A helical minibinder against a SnoaL-like domain-containing protein

The surface this binder covers on its target, a SnoaL-like domain-containing protein, is built from helices and strands rich in aromatic and aliphatic side chains, with several acidic residues among them. All structures and outcomes described here are computed predictions, and none has been measured.

Target sequence: MPSTTDSATVLTGMYAAEAEYLAAGGPGEASFDLLAPFFAPDVELHQADALPYGGTWRGHQGMTQFFLMMGEAWESFDMVEQEFLATGETAVVLTQVRARARATGRELSFPILQAITVKDGRITEVRPFYWDTRAIAEVCAVPTPTD

Starting binder, 68 residues: DDDDDDEVEKLVDRYEPFFFFFFTMAMAAAIAAGDPDAPSNFPFNFDEFKEFLRERLRERLRERRARQ

Modelled complex:
């Protein structure tokens, strides 16, 4: 068995922490301290502005608010397939998603490309990119700008 | 069937977007921690991760009820 820092040990540790967080009630109920070993205190998530959970979410409190907003937007959110295109300190991952929006009940399939940076065993930055943010905003019933 | 199974399914359904996020973040962290000379392998697909989480949530729910 590998000793202390291999991929399997990290994966098992994060899965356990994530299960504890959700079992304690998840975002808004559970303490983010359960996840703190895996997320930098100054972590940033740069979410596409057009989405109902768009903007930049900072720190553990920001991550909590992002989780709450994303959970409000989607009734279901399935990963159909996923491929890591680049690895290292910053990973680039392409995921095919099928999701159903709570506001409309409509389903949409779309790719997400994410750049995820990990330093000193902690996630420091997440930057997802979407092929068609307009389609996602429409399915989620985000108001269309007037013109 | 039983009340615990129904409660677990409701929690899993409510947290579905978090499963995608958590699964992806855990994979990225595990890759970053790996030996540079060892290939990265992911033994869990997403469905297996959901089943792992469902079982852990069921265990926690049983523990919580036993303390009440």

The binder's first helix supplies most of the interface. Its Phe18, Phe21 and Phe22 gather around target Phe67, while its Met25 and Ala28 meet target Ile116. Its third helix lies along target Tyr15, Ala19 and Ala23. Each design makes one or more replacements in the running best, initially the starting binder.

The first-helix replacement p.Ala28Leu is predicted to be harmful. Leucine keeps target Ile116 and adds Phe84, but binder Met25 loses target Val126 and binder Ala32 loses target Val118. The added bulk may push the helix away from the strands.

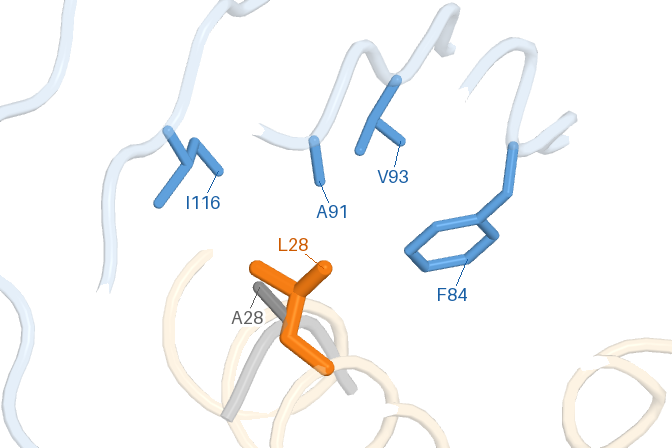
p.Ala28Leu, with the old side chain gray, the new one orange, and target Phe84, Ala91, Val93 and Ile116 blue. Only one of the repeated predictions is pictured each time, with dashes for its possible hydrogen bonds; the discussion ignores those that don't recur across predictions.

The pair p.Phe42Leu/p.Phe46Trp is predicted to be harmless. In a binder loop, Leu42 reaches target Ser7, where phenylalanine had no stable partner. In the third helix, Trp46 retains target Met79 and adds a hydrogen bond to Asp78. These contacts bring no net advantage, and the running best stays.

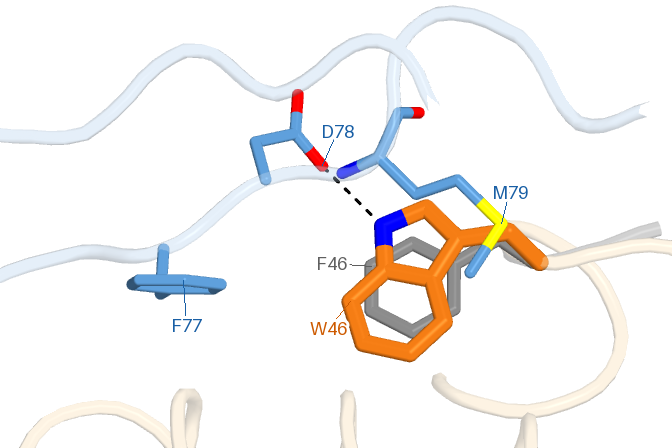
p.Phe46Trp beside target Phe77, Asp78 and Met79.

With p.Ala33Glu, predicted binding is about unchanged. The first-helix alanine only grazes target Val10, whereas glutamate rests against it and hydrogen-bonds to the backbone of target Gly121. The cost of stripping water from a carboxylate may cancel the gain.

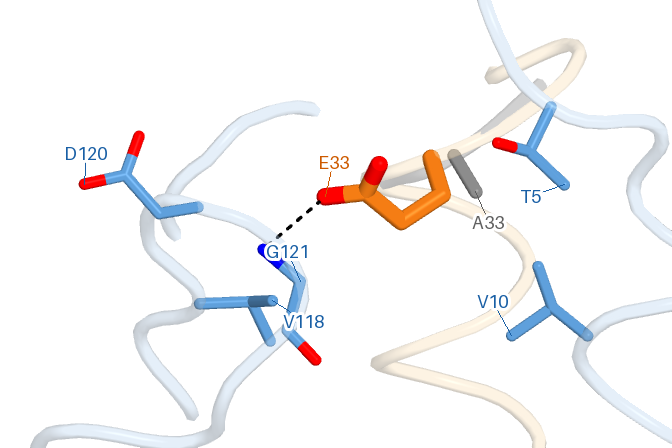
p.Ala33Glu near target Val10, Asp120 and Gly121.

On its own, p.Phe46Trp comes out level in the prediction and is not kept. The indole again adds a hydrogen bond to target Asp78 while preserving the packing against Met79, so either aromatic ring appears to serve.

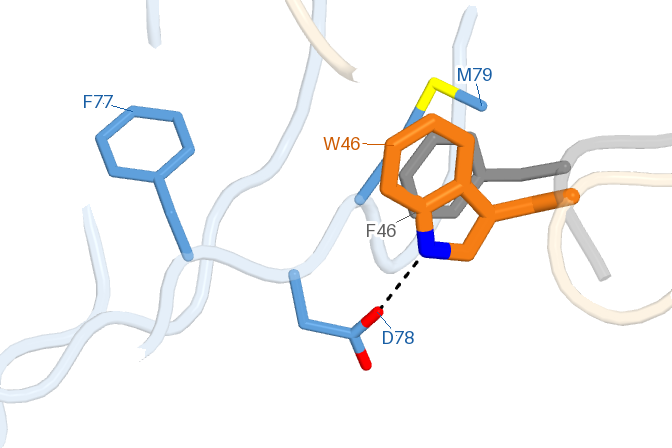
p.Phe46Trp with target Phe77, Asp78 and Met79.

The design p.Phe21Ile/p.Ala30Leu is expected to reduce affinity. Ile21 keeps target Phe67 and finds Met70, but gives up Phe39, Met63 and Phe66. Leu30 adds target Ser7 to alanine's contacts with Val10 and Leu11. Removing a ring from an aromatic cluster is a plausible cause, though neither replacement is tested alone.

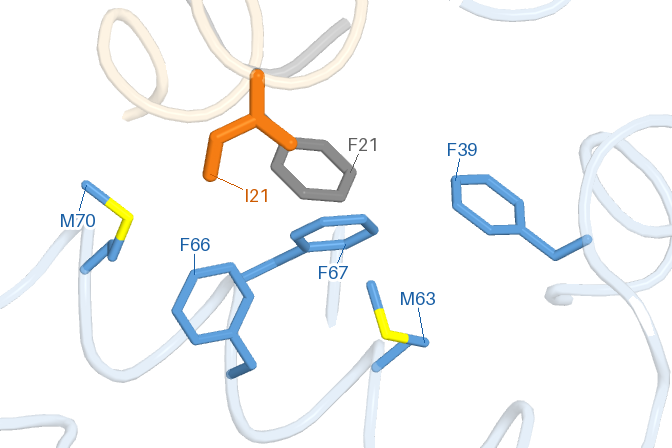
p.Phe21Ile among target Phe39, Met63, Phe66, Phe67 and Met70.

In the first helix, p.Phe20Arg is predicted to be harmless, without displacing the running best. Arginine keeps target Met79 and trades packing against Phe77 and Thr95 for a salt bridge to Asp78. Binder Lys50 loses its own bridge to that aspartate, so the ion pair has merely moved.

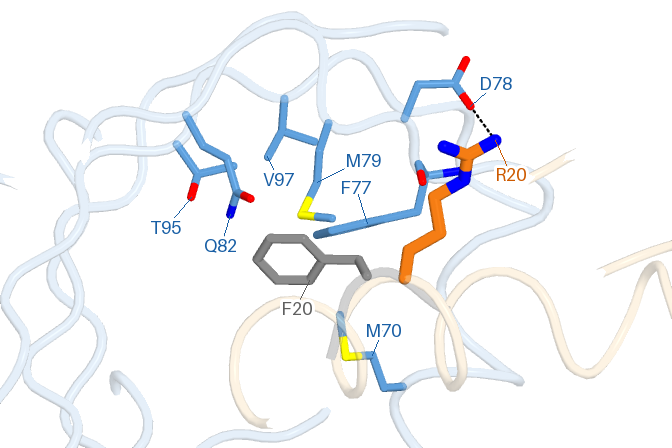
p.Phe20Arg facing target Phe77, Asp78, Met79 and Thr95.

A binder carrying p.Met25Phe/p.Ala28Leu is predicted to bind more weakly. Phe25 has the same hydrophobic partners as methionine, and Leu28 adds target Phe84 and Ala91. Binder Ala32 again loses target Val118, as with Leu28 alone, which suggests that the crowding persists.

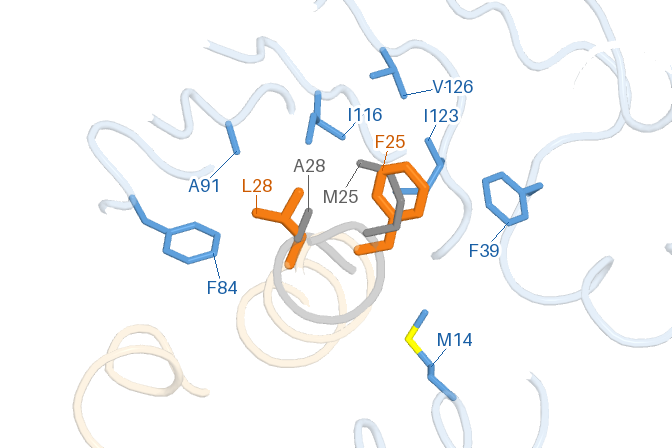
p.Met25Phe/p.Ala28Leu with target Phe39, Phe84, Ala91, Ile116, Ile123 and Val126.

The charge reversal p.Glu16Arg comes out behind in the prediction. The first-helix glutamate lies near the like charge of target Asp78, whereas arginine forms a salt bridge there and touches target Ser76. These apparently favorable contacts do not explain the result.

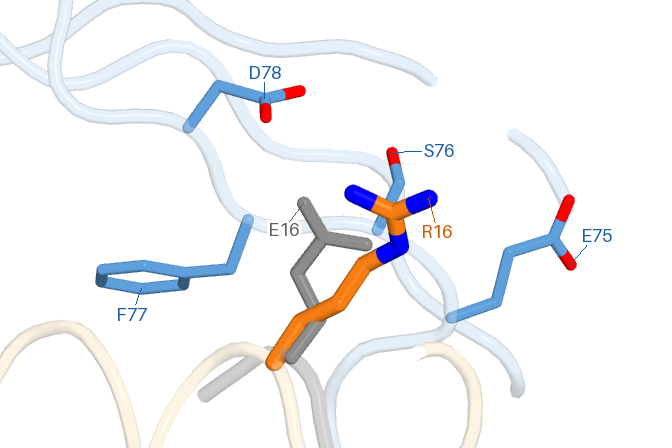
p.Glu16Arg beside target Ser76, Phe77 and Asp78.

The replacement p.Ala26Gly is predicted to boost binding and is carried forward in the new running best. Alanine packs against target Met14, while glycine only brushes Leu11, Met14 and Tyr15. Binder Phe23 gains a backbone hydrogen bond to target Tyr15, and binder Phe46 reaches target Asp78. Glycine usually destabilizes a helix, but losing the methyl group may let this one settle closer.

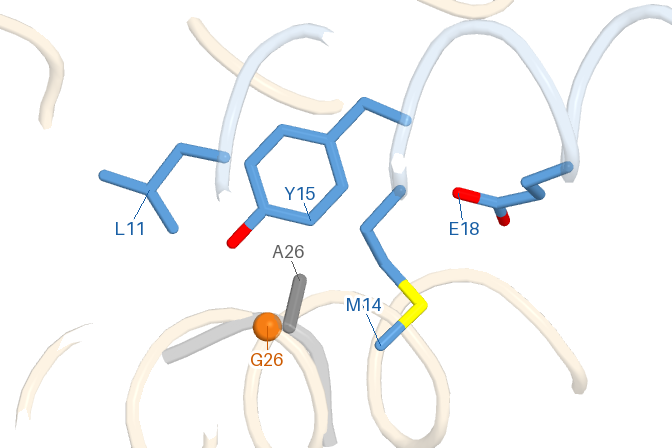
p.Ala26Gly opposite target Leu11, Met14, Tyr15 and Glu18.

On this background, p.Ala32Trp is predicted to diminish binding. Tryptophan extends from target Val118 to Asp120 and Gly121, but binder Asp35 loses its hydrogen bond to target Ser7, and binder Phe42 leaves target Tyr15. Fitting the ring onto the first helix may disturb the loops that follow.

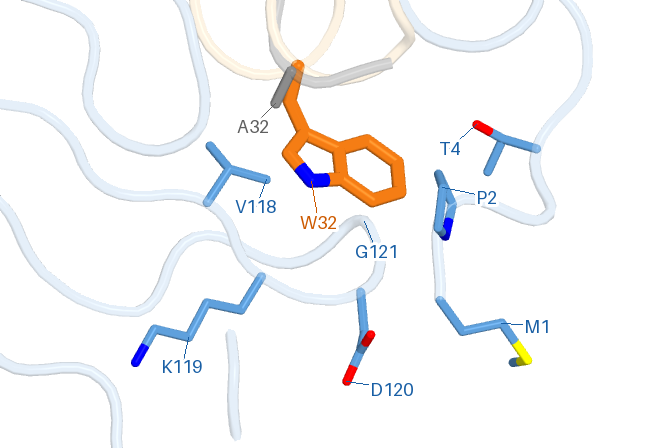
p.Ala32Trp near target Val118, Asp120 and Gly121.

The prediction for p.Ala30Pro is weaker binding. Alanine touches target Ser7 and Leu11, and proline keeps only Leu11, while binder Ile31 and Pro36 both lose target Thr87. Proline lacks the backbone hydrogen that helices use for bonding and probably distorts this turn.

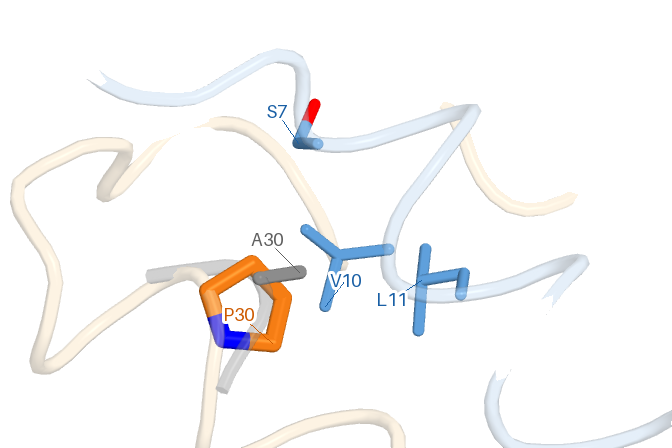
p.Ala30Pro beside target Ser7, Val10 and Leu11.

The pair p.Met25Arg/p.Ala33Ser is expected to reduce affinity sharply. Met25 had nestled against target Ile116, Ile123 and Val126, whereas Ala33 made only glancing contacts. The new binder cannot be placed reliably, so its contacts are unknown. A charge in that hydrophobic site is the likelier cause, though it is not isolated.

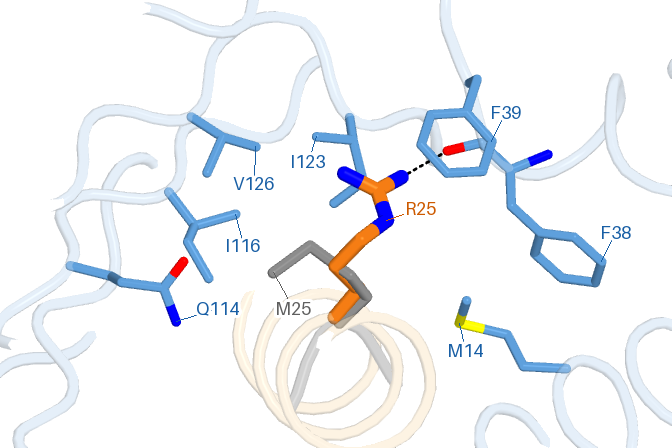
p.Met25Arg with target Phe39, Ile116, Ile123 and Val126.

The design p.Glu16Thr/p.Phe23Val comes out far behind in the prediction. Thr16 meets target Phe77 instead of Ser76 and removes the like charge near Asp78. Val23 loses the backbone hydrogen bond to target Tyr15 and scarcely reaches Met79, while binder Phe21 leaves target Phe39 and Met63. The aromatic core seems to shift, and either replacement could contribute.

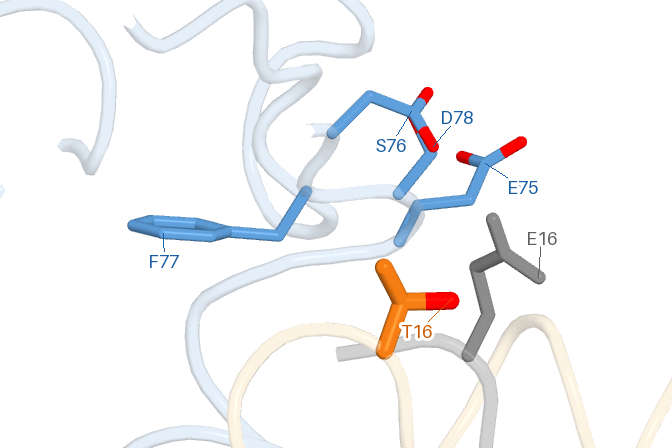
p.Glu16Thr beside target Ser76, Phe77 and Asp78.

Together, p.Arg14Gln/p.Gly26Tyr are predicted to be harmful. Gln14 turns a faint contact with target Arg102 into a backbone hydrogen bond. Tyr26 packs against target Met14, Tyr15 and Phe38, where glycine touched little, but binder Pro36 loses target Thr87. The outcome fits a preference for minimal bulk at position 26, although Gln14 may share responsibility.

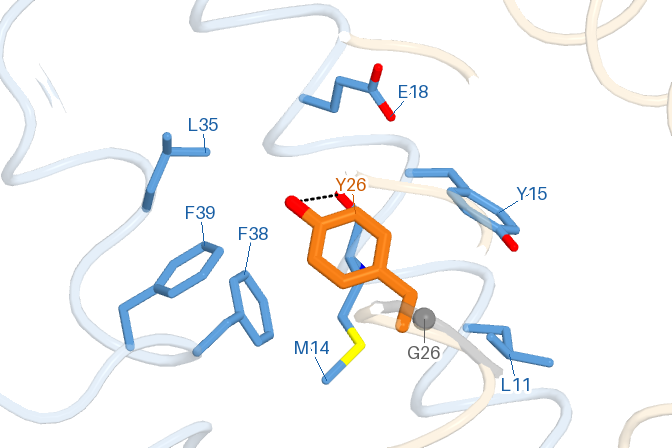
p.Gly26Tyr among target Met14, Tyr15 and Phe38.

With p.Ala28Trp, the binder is predicted to bind much more weakly. Tryptophan adds target Phe84, Thr87 and Ala91 to alanine's contact with Ile116. However, binder Met25, Pro36 and Phe42 lose target Ile116, Thr87 and Tyr15, respectively. Like leucine, it seems to gain contacts at its neighbors' expense.

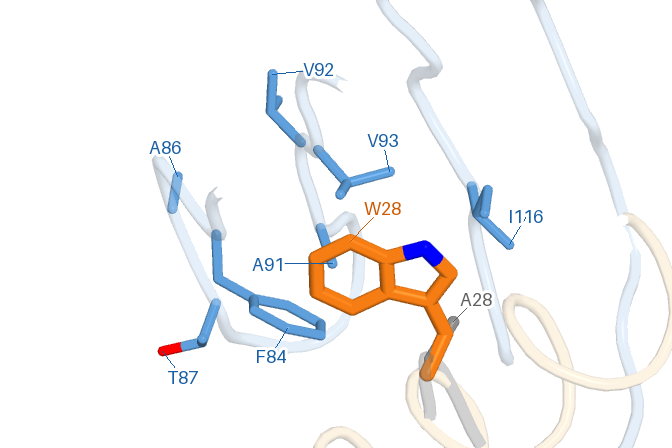
p.Ala28Trp against target Phe84, Thr87, Ala91 and Ile116.

In the third helix, p.Phe52Tyr/p.Arg56Leu is expected to enhance affinity greatly, and both replacements join the running best. Neither old residue holds a steady target contact at this stage. Tyr52 now lightly touches target Tyr15, and Leu56 packs against target Ala19. Leucine favors helices and suits that small nonpolar patch, but the contact changes are modest for so large a gain, and the credit cannot be divided.

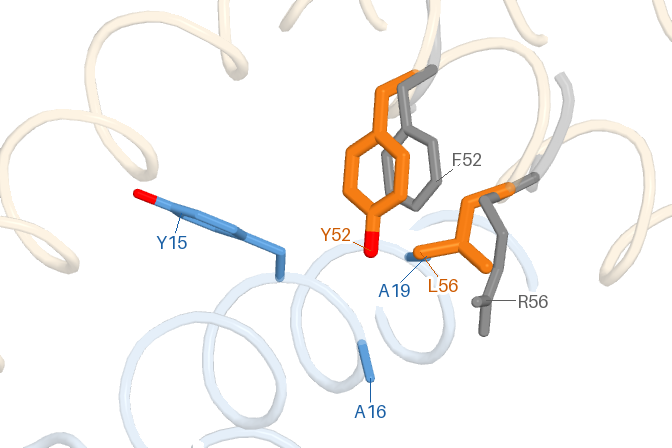
p.Phe52Tyr/p.Arg56Leu opposite target Tyr15, Ala16 and Ala19.

Further along that helix, p.Leu61Ile is predicted to be harmless and is not retained. Both isomers rest on target Ala23, which appears indifferent to where the side chain branches.

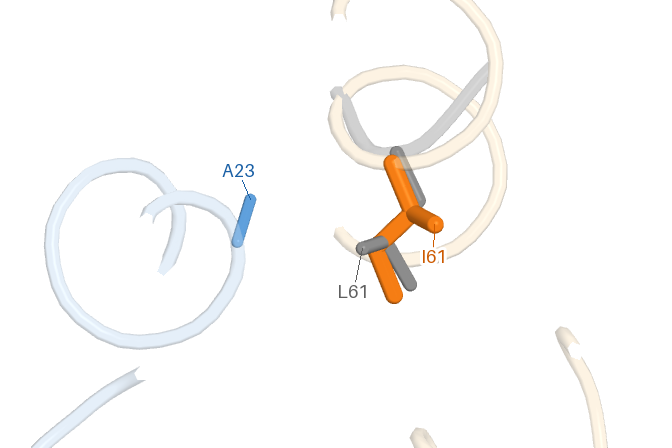
p.Leu61Ile beside target Ala23.

The pair p.Phe20Gln/p.Phe46Ala is predicted to diminish binding severely. Gln20 keeps target Phe77 and Met79 but loses Thr95, while Ala46 loses target Asp78 and only skims Met79. Since arginine was tolerated at position 20, the loss of the ring at 46, or of both rings around that methionine, is a reasonable suspect.

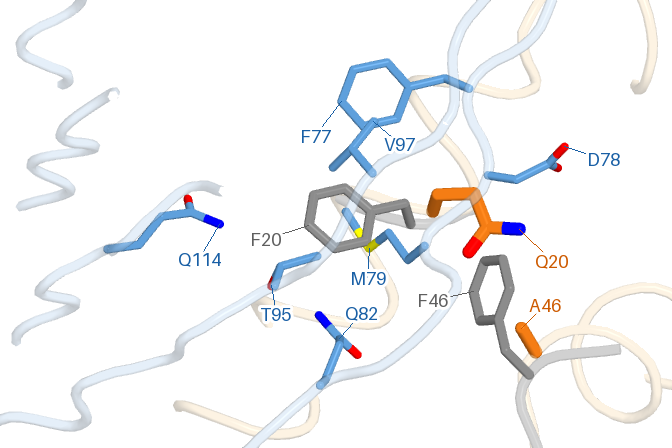
p.Phe20Gln/p.Phe46Ala with target Phe77, Asp78, Met79 and Thr95.

The best design overall is p.Ala26Gly/p.Phe52Tyr/p.Arg56Leu, which comes out far ahead of the starting binder in the prediction.

Its sequence: DDDDDDEVEKLVDRYEPFFFFFFTMGMAAAIAAGDPDAPSNFPFNFDEFKEYLRELLRERLRERRARQ

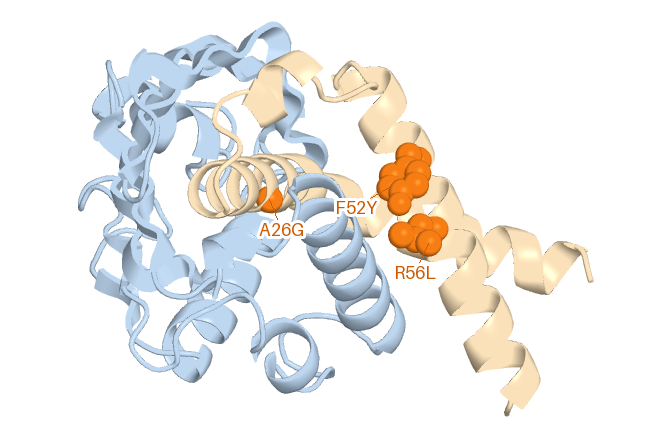
The final complex, with the target pale blue, the binder pale orange and the side chains that differ from the start as orange spheres.

For this target, the predictions favor a hydrophobic first helix that mixes large and very small side chains. Binder Phe18, Phe21 and Phe22 surround target Phe67, binder Met25 supplies nonpolar packing around target Ile116, and aromatic rings at binder positions 20, 23 and 46 cover target Met79. Between these anchors, glycine at 26 and alanine at 28 and 32 fare best. On the third helix, Tyr52 with Leu56 is favored beside target Tyr15 and Ala19, flanked by salt bridges from binder Lys50 to target Asp78 and from binder Arg60 and Arg64 to target Glu20.

The predictions disfavor bulk at binder positions 28 and 32, proline at 30 and arginine at 16. Paired replacements also argue, less conclusively, against a charge at 25, a large ring at 26 and the loss of rings at 21, 23 or 46. An added hydrogen bond or salt bridge does not by itself promise tighter predicted binding, and a side chain is best judged by how well the rest of the binder fits around it.